Side-chain swaps in an antibody Fv modelled against an oxygenase ferredoxin

A phenylalanine on a surface loop, with several histidines nearby, is the most distinctive residue of this site on the ferredoxin subunit of a non-heme iron oxygenase from Alphaproteobacteria. The binder is an antibody Fv, whose heavy chain (HC) and light chain (LC) are each numbered sequentially. All structures and binding effects described here come from computation rather than measurement.

Target sequence: MSRTGHVELWITVATQSKLAPGQILGLRIGDRHIAIYNVDGEYFATNNVCTHAFALLHEGYLDGHVIECPLHGGCFDIRNGEGLGAPIIHDLKTYETRIVGDDIQIRLPSE

Starting Fv: VH: EVQLVESGGGLVQPGGSLRLSCAASGFTYDNYQDHWVRQAPGKGLEWVAATKPGSGYTTYADSVKGRFTISADTSKNTAYLQMNSLRAEDTAVYYCARPVLYEGILRMYWGQGTLVTVSS VL: DIQMTQSPSSLSASVGDRVTITCRASQSISAVLAWYQQKPGKAPKLLIYSADTLESGVPSRFSGSRSGTDFTLTISSLQPEDFATYYCQQLLGPTTFGQGTKVEIK

In silico complex, binder last:
């Protein structure tokens, strides 16, 4: 949102009651497949498709801020999308999150 | 324009071997896999094998495990399928295909296919 | 592995008919599904990706939709060039296909 003519929007993706601590919600917004993670009441968002095995991350295993792909065991840090060693060679895209009232929101580019 | 071109098909006897190649051109995306998909005459599409080049990830359909080996040479932008211990039921058109992950969207690009006939 | 159940296996239709083909996934695949058209002797041609997004150059009479794990390809008004076999594919690894639907002239 820092560039001229580029607009980013906050989009409600779920209410807090829909995503308990330790759970992951997979959803689609436009063409984007997004995973929303609840880590002890703090929310994070990444692309939902593992860059390695092309599996859905919301079906994976969340431990702290680490998401493990359910198919081949590749791991990512959900805070910044960084792949955590072999076999990962491509990072995840992440999205900013916030809470407004009961709404979990993520920030998406309009373009 | 993206293009995938298969080669190496032909007639082979049961128990024989063939090596298929898939040359890719026009790809600018870096997050992809190389796949082989086959179609027996008059039948549907059957996935055979996949690899993510550079990662060590390989996976095979149960019908070909132990007999087929997928590989890739990223410097040549080429994938291979080594087919050993061929059986009559392996007779098919073999397509290479390349799923690409871009901006969270998966889509697959296809070659035109190469025919493998396994017959006495 | 994720099973794709496609129906019907064949159908007969006339030019101008509305045609509906369905695929059901055995588990959630989000919208990571493609539809293909295949004519005899040709490679599959991509029609729709991400369940509902038309590939460039594909006529607008083709559309895709999703409800949970149920996916639908619709041809709103069948044209002579649309007689072909159609396949769905889930693209999550390992990828799998529906068994195909042959659309024949009535």
């Amino acid at each position: 949102m820092s560039r001229t003519g580029h607009v980013e929007l906050w989009i409600t993706v779920a209410t807090q009651s829909k995503l308990a601590p330790g759970q992951i919600l997979g959803l689609r917004i436009g063409d984007r497949h997004i995973a929303i993670y609840n880590v002890d009441g703090e929310y994070f968002a990444t692309n939902n498709v593992c860059t390695h095995a092309f599996a859905l991350l919301h079906e994976g295993y969340l431990d702290g801020h680490v998401i493990e792909c359910p198919l081949h065991g590749g791991c990512f840090d959900i805070r910044n999308g960084e792949g955590l060693g072999a076999p990962i060679i491509h990072d995840l895209k992440t999205y900013e999150t916030r809470i407004v009232g009961d709404d979990i929101q993520i920030r998406l580019p309009s373009e | 324009e993206v293009q995938l071109v298969e080669s190496g098909g032909g007639l082979v006897q049961p128990g024989g071997s063939l090596r298929l190649s898939c040359a890719a051109s026009g790809f600018t995306y870096d997050n992809y896999q190389d796949h082989w998909v086959r179609q027996a005459p008059g039948k549907g599409l059957e996935w055979v094998a996949a690899t993510k080049p550079g990662s060590g990830y390989t996976t095979y359909a149960d019908s070909v495990k132990g007999r087929f080996t997928i590989s890739a040479d990223t410097s040549k932008n080429t994938a291979y399928l080594q087919m050993n211990s061929l059986r009559a039921e392996d007779t098919a058109v073999y397509y290479c295909a390349r799923p690409v992950l871009y901006e969270g969207i998966l889509r697959m690009y296809w070659g035109q296919g190469t025919l493998v006939t396994v017959s006495s | 592995d994720i099973q794709m159940t496609q129906s019907p296996s064949s159908l007969s239709a006339s030019v101008g008919d509305r045609v509906t083909i369905t695929c059901r996934a055995s588990q959630s695949i989000s919208a990571v599904l493609a539809w293909y058209q295949q004519k005899p002797g040709k490679a599959p041609k991509l029609l729709i990706y991400s369940a509902d997004t038309l590939e460039s150059g594909v006529p607008s009479r083709f559309s895709g939709s999703r409800s949970g794990t149920d996916f639908t390809l619709t041809i709103s008004s069948l044209q002579p060039e649309d007689f072909a076999t159609y396949y769905c594919q889930q693209l999550l690894g390992p990828t799998t296909f529906g068994q195909g639907t042959k659309v024949e002239i009535k």

In the starting model, HC Gln33, Pro99, Leu101 and Leu106 surround target Phe54, and LC Gly93 forms a main-chain hydrogen bond with it. On one side, CDR-H2 meets target His52, Ile89 and His90. On the other, the LC covers target Arg28, Asp31, His33 and Leu56. Each candidate is made from and compared with the parent sequence, meaning the best design up to that point.

The first candidate has tyrosine in place of HC Gly54, in CDR-H2, and scores below the parent sequence. The glycine only grazes target Ile89, and with tyrosine the Fv cannot be placed reliably on the target. The aromatic ring may suit this turn poorly, and the swap is dropped.

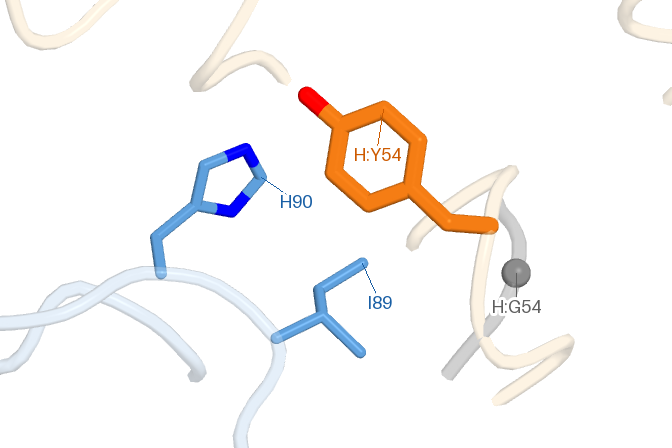
Tyrosine in place of HC Gly54, overlaid on the parent pose near target Ile89 and His90, with the old side chain gray, the new one orange and target residues blue. In every panel, a dashed line is a polar contact in that particular model; the text counts only contacts that most of the models share.

With serine in place of HC Gly104 and phenylalanine in place of LC Val32, the modelled interaction gets stronger. In CDR-H3, the glycine only brushes the target, whereas serine rests against target Arg32 and His33 and hydrogen-bonds to the His33 backbone and to Asn47. The backbone of HC Glu103 also gains a bond to target Asn47. In CDR-L1, phenylalanine keeps the valine's contact with target His33 and extends to Val49 and Leu56. A small hydroxyl among polar groups and a ring over aliphatic side chains are both plausible gains, though their shares cannot be separated. Both swaps are carried forward.

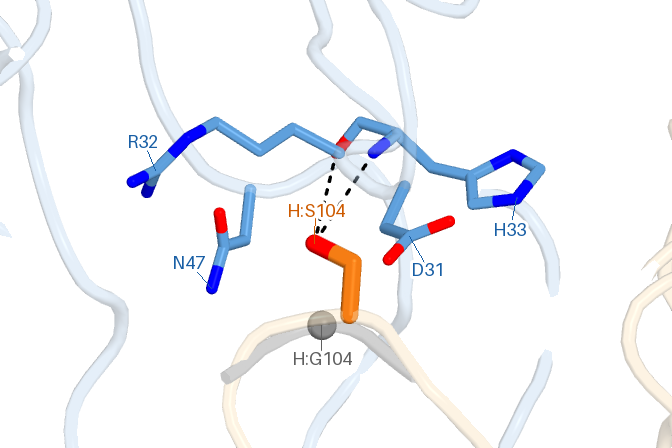
Serine in place of HC Gly104, with target Asp31, Arg32, His33 and Asn47.

Leucine in place of LC Ser30, in CDR-L1, leaves predicted affinity about the same. Leucine still touches target Leu56 but lacks the hydroxyl that bonds to target His33, and the bond from the LC Ser50 backbone to target Arg28 also disappears. These bonds may be worth little, or nonpolar contact may offset their loss. The parent sequence stands.

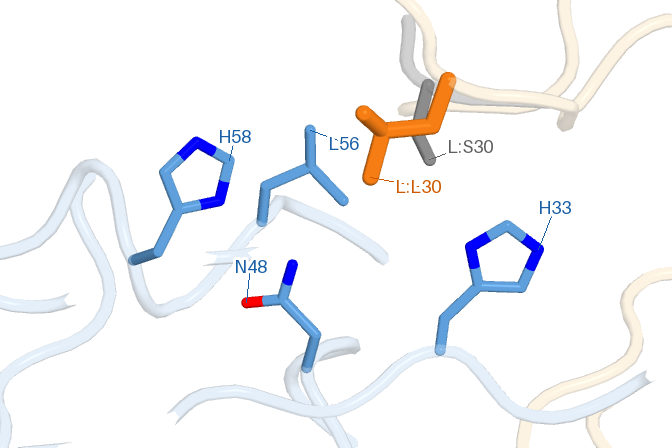
Leucine in place of LC Ser30, with target His33, Asn48, Leu56 and His58.

A candidate with methionine in place of HC Gly54 comes out far behind in the prediction. Glycine's faint contact with target Ile89 gives way to a complex too uncertain to interpret. Together with the tyrosine result, this suggests that large, mostly nonpolar side chains are unwelcome here, even flexible ones.

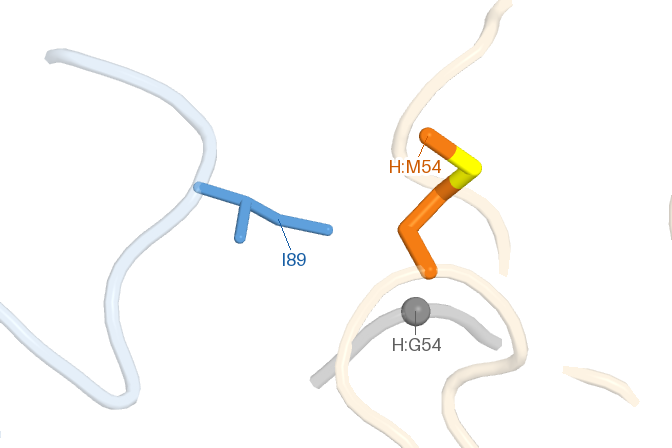
Methionine in place of HC Gly54, overlaid on the parent pose beside target Ile89.

Leucine in place of HC Gln33, together with asparagine in place of HC Ser55, is predicted to diminish binding greatly. The CDR-H1 glutamine lies against target Phe54 and hydrogen-bonds to the backbone of target His52, while the CDR-H2 serine only skims target His52, Pro87 and Ile89. No dependable arrangement emerges for the candidate. Leucine cannot make the glutamine's bond, a likely cost, but asparagine may contribute too. Neither is kept.

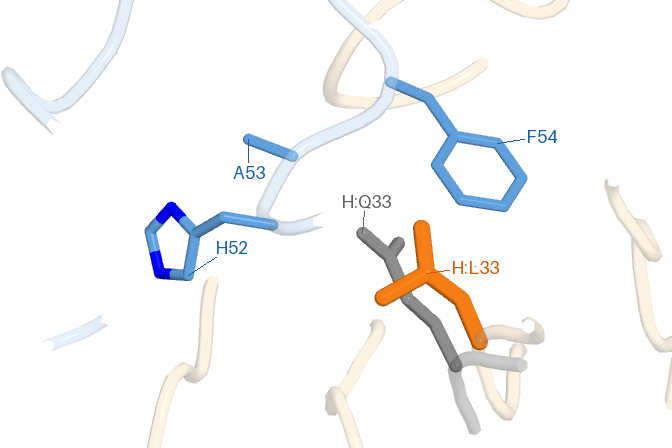
Leucine in place of HC Gln33, with target His52, Ala53 and Phe54.

The next candidate has aspartate in place of HC Gln33 and asparagine in place of both HC Pro53 and HC Leu101, and predicted affinity decreases sharply. In the parent sequence, HC Leu101 covers target Val49, Thr51 and Phe54, HC Gln33 bonds to the target backbone, and the CDR-H2 proline scarcely reaches target Ile89. The new contacts are unresolved. Plausibly, the shorter, charged aspartate cannot reproduce glutamine's bond, and asparagine is too polar for the patch that leucine covers.

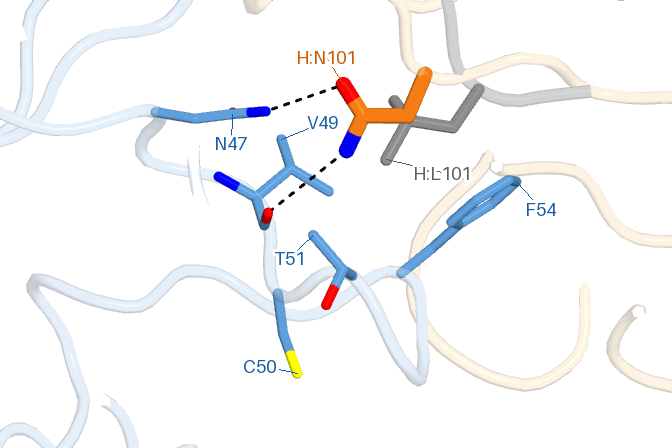
Asparagine in place of HC Leu101, with target Val49, Thr51 and Phe54.

Glutamine in place of HC Asp30, asparagine in place of LC Phe32 and glutamate in place of LC Ser50 give a candidate that scores far below the parent sequence. Its position on the target is uncertain. HC Asp30 and LC Ser50 bond to target His90 and Arg28, respectively, through backbone atoms that other residues could also supply. Losing the ring over target His33, Val49 and Leu56 is therefore the readiest explanation, although it is not tested alone.

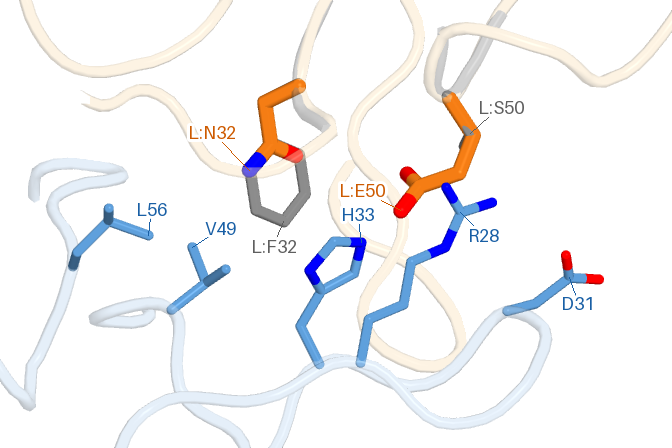
Asparagine in place of LC Phe32 and glutamate in place of LC Ser50, overlaid on the parent pose with target Arg28, His33, Val49 and Leu56.

With glycine in place of HC Tyr32, aspartate in place of HC Glu103 and methionine in place of HC Ile105, the modelled interaction gets much weaker. In the parent CDR-H3, the glutamate forms a salt bridge with target Arg32 and the isoleucine leans on target Asp31. The tyrosine has no lasting target contact. The candidate yields no trustworthy complex, but aspartate may be too short for the bridge, and glycine may loosen CDR-H1. The parent sequence is unchanged.

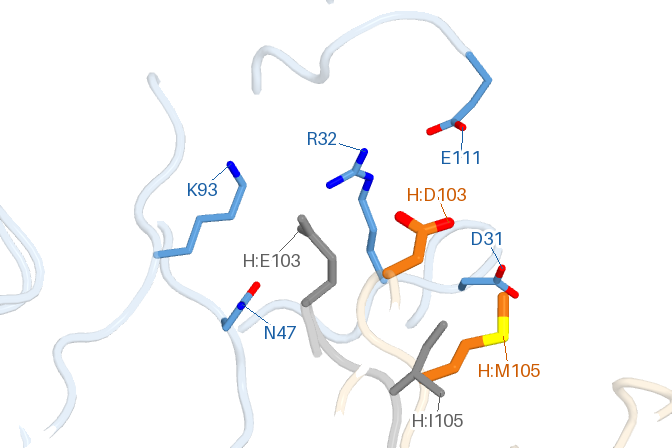
Aspartate in place of HC Glu103 and methionine in place of HC Ile105, overlaid on the parent pose with target Asp31, Arg32 and Asn47.

A candidate with glutamate in place of both HC Gly54 and LC Ser30, plus arginine in place of LC Thr53, comes out ahead in the prediction. HC Glu54 settles against target Ile89, which glycine hardly reaches. LC Glu30 gives up serine's hydrogen bond to target His33 but lies along His33, Leu56 and His58. In CDR-L2, arginine turns threonine's glancing contact into a salt bridge with target Asp31, despite the like charge of target Arg28 nearby.

Elsewhere, HC Asn31 gains a hydrogen bond to the target Thr51 backbone and HC Ser55 bonds to target His52, while HC Lys52 releases target Ile89 and His90 and HC Glu103 loses its bond to target Asn47. No single swap can take the credit, and all three are carried forward. Since glutamate is accommodated at HC position 54, length alone seems not to explain the tyrosine and methionine results, and polarity may matter.

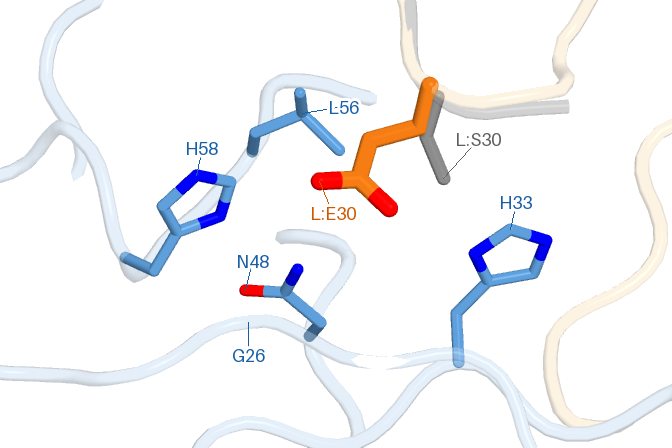
Glutamate in place of LC Ser30, with target His33, Leu56 and His58.

Isoleucine in place of HC Gln33 scores far below the new parent sequence. Glutamine pairs a bond to the target His52 backbone with contact on Phe54, whereas isoleucine leaves the complex ill defined. This single swap shows that the position matters by itself, probably because a branched hydrocarbon has neither the amide nor the reach of glutamine.

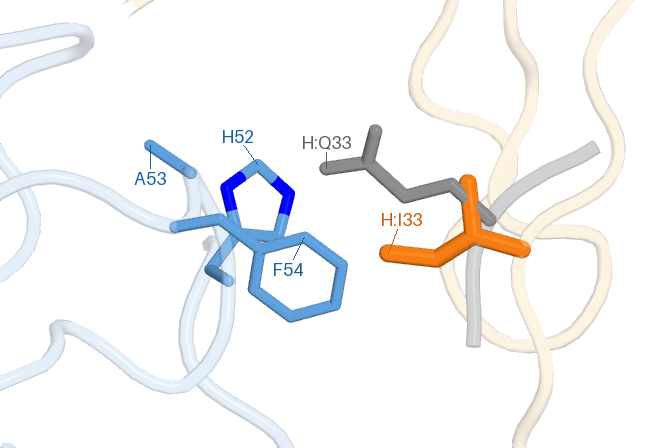
Isoleucine in place of HC Gln33, overlaid on the parent pose with target His52, Ala53 and Phe54.

Tyrosine in place of HC Leu101, isoleucine in place of HC Leu106 and serine in place of LC Glu30 are together predicted to diminish binding severely. Both CDR-H3 leucines touch target Phe54, and the glutamate lies along target His33, Leu56 and His58. Their replacements cannot be located with confidence. Because serine is tolerated at LC position 30 in earlier parents, altered bulk and branching around target Phe54 is the likelier cause.

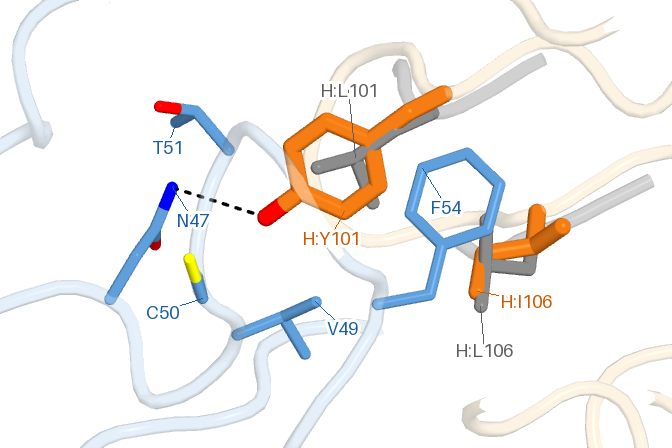
Tyrosine in place of HC Leu101 and isoleucine in place of HC Leu106, with target Val49, Thr51 and Phe54.

With leucine in place of HC Pro99, in CDR-H3, predicted affinity increases. Either residue contacts target Phe54, and the visible gains lie elsewhere: HC Asp30 now rests against target His90, and HC Glu54 hydrogen-bonds to that histidine. Leucine may fit the aromatic ring better, or removing proline's backbone constraint may let the HC settle differently. The swap joins the parent sequence.

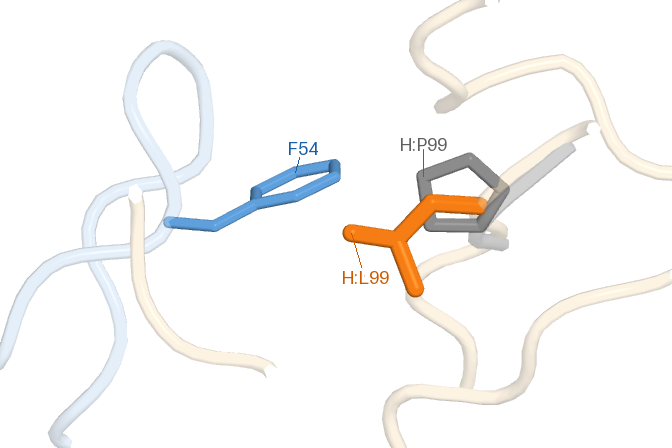
Leucine in place of HC Pro99, with target Phe54.

A candidate carrying glycine in place of both HC Glu54 and HC Tyr57, and tryptophan in place of HC Ser104, falls far behind in the prediction. HC Gly54 loses the bond to target His90 and only grazes Ile89. HC Gly57 retains just a trace of the tyrosine's contact with target His52, and none with His72. Tryptophan lies on target Asp31 and Arg32, without serine's bond to the His33 backbone. Neighbouring contacts with target Thr51, His58 and His90 also lapse. Stripping CDR-H2 and crowding CDR-H3 could both contribute.

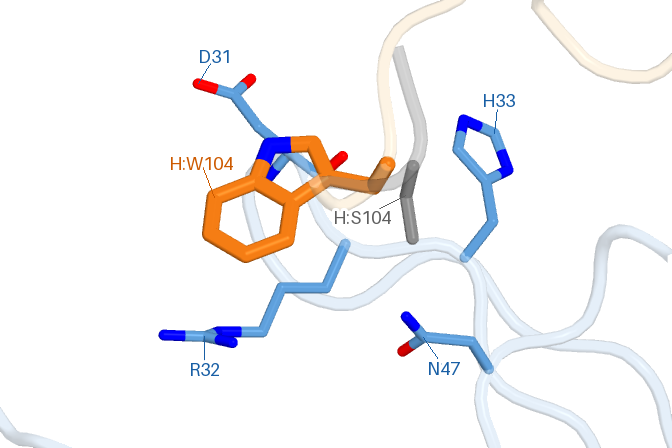
Tryptophan in place of HC Ser104, with target Asp31, Arg32, His33 and Asn47.

Histidine in place of HC Leu101 and phenylalanine in place of LC Leu92 make the modelled interaction much weaker. The HC leucine covers target Val49, Thr51 and Phe54, and the CDR-L3 leucine meets target Leu56. No credible binding geometry is found with the rings. Asparagine, tyrosine and histidine at HC position 101 all accompany large losses, suggesting a preference for an aliphatic side chain, though each comes with other swaps.

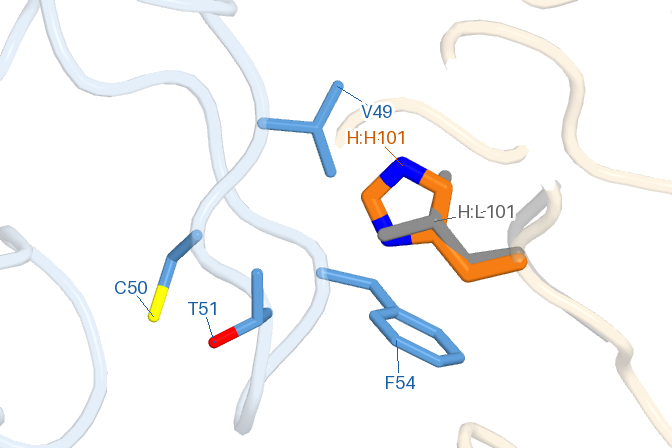
Histidine in place of HC Leu101, overlaid on the parent pose with target Val49, Cys50, Thr51 and Phe54.

For leucine in place of HC Lys52, alanine in place of HC Leu106 and tyrosine in place of LC Ala31, predicted affinity decreases steeply. Leucine stays against target His52 but cannot make lysine's bond to the target Thr51 backbone, and alanine falls short of target Phe54. HC Gln33 also loses its bond to the target His52 backbone, and HC Leu101 leaves target Thr51. Tyrosine adds target His33 to the existing Arg28 contact, and HC Ser104 regains a bond to target Asn47, but these gains apparently cannot repay the losses at the centre.

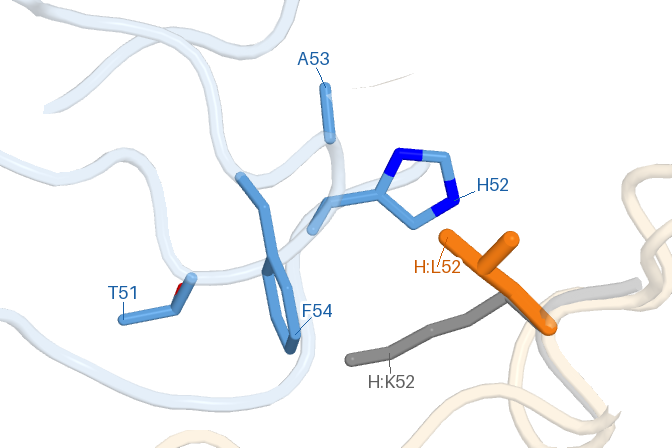
Leucine in place of HC Lys52, with target Thr51, His52, Ala53 and Phe54.

Asparagine in place of HC Asp30, in CDR-H1, scores about level with the parent sequence. Both residues lie against target His90 and bond to it through their backbone, so the negative charge appears dispensable. Aspartate is retained.

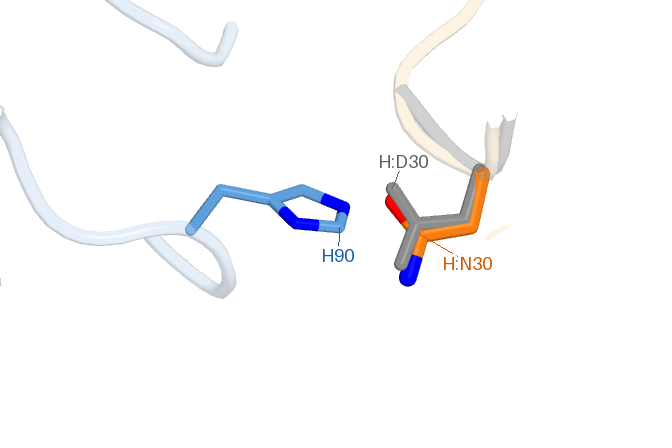
Asparagine in place of HC Asp30, with target His90.

The best design overall carries HC Glu54, Leu99 and Ser104 with LC Glu30, Phe32 and Arg53. It comes out far ahead of the starting Fv in the prediction, and its interface is modelled with confidence.

Final Fv: VH: EVQLVESGGGLVQPGGSLRLSCAASGFTYDNYQDHWVRQAPGKGLEWVAATKPESGYTTYADSVKGRFTISADTSKNTAYLQMNSLRAEDTAVYYCARLVLYESILRMYWGQGTLVTVSS VL: DIQMTQSPSSLSASVGDRVTITCRASQSIEAFLAWYQQKPGKAPKLLIYSADRLESGVPSRFSGSRSGTDFTLTISSLQPEDFATYYCQQLLGPTTFGQGTKVEIK

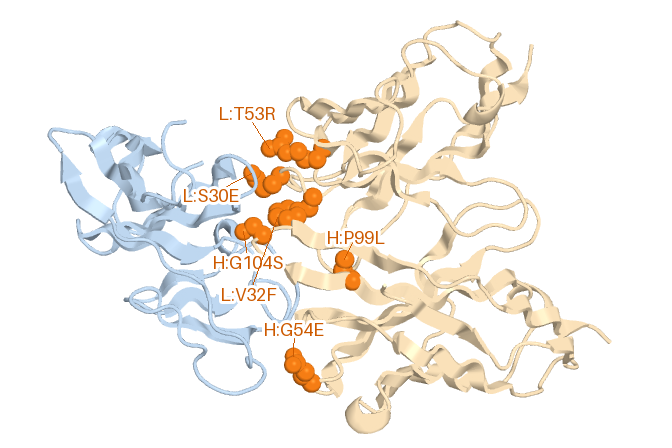
The whole final complex, with the target pale blue, the binder pale orange and side chains that differ from the start as orange spheres.

The predictions favor an aliphatic enclosure for target Phe54, built from leucines at HC positions 99, 101 and 106. Beside it they favor polar side chains long enough to bond to the target loop's backbone, namely HC Gln33 and Lys52, with HC Tyr57 covering target His52 and His72. Around target His33, the preferred pairing is a small hydroxyl at HC position 104 and an aromatic ring at LC position 32. At the rim, glutamates at HC position 54 and LC position 30 and an arginine at LC position 53, facing target Asp31, are favored as a set, while position 30 of either chain tolerates some change.

The predictions disfavor a hydrocarbon side chain in place of HC Gln33 and large, mostly nonpolar residues at HC position 54. On the weaker evidence of combined swaps, they also argue against polar or aromatic residues at HC position 101, bulk at HC position 104, and trimming HC Tyr57, HC Leu106 or LC Phe32.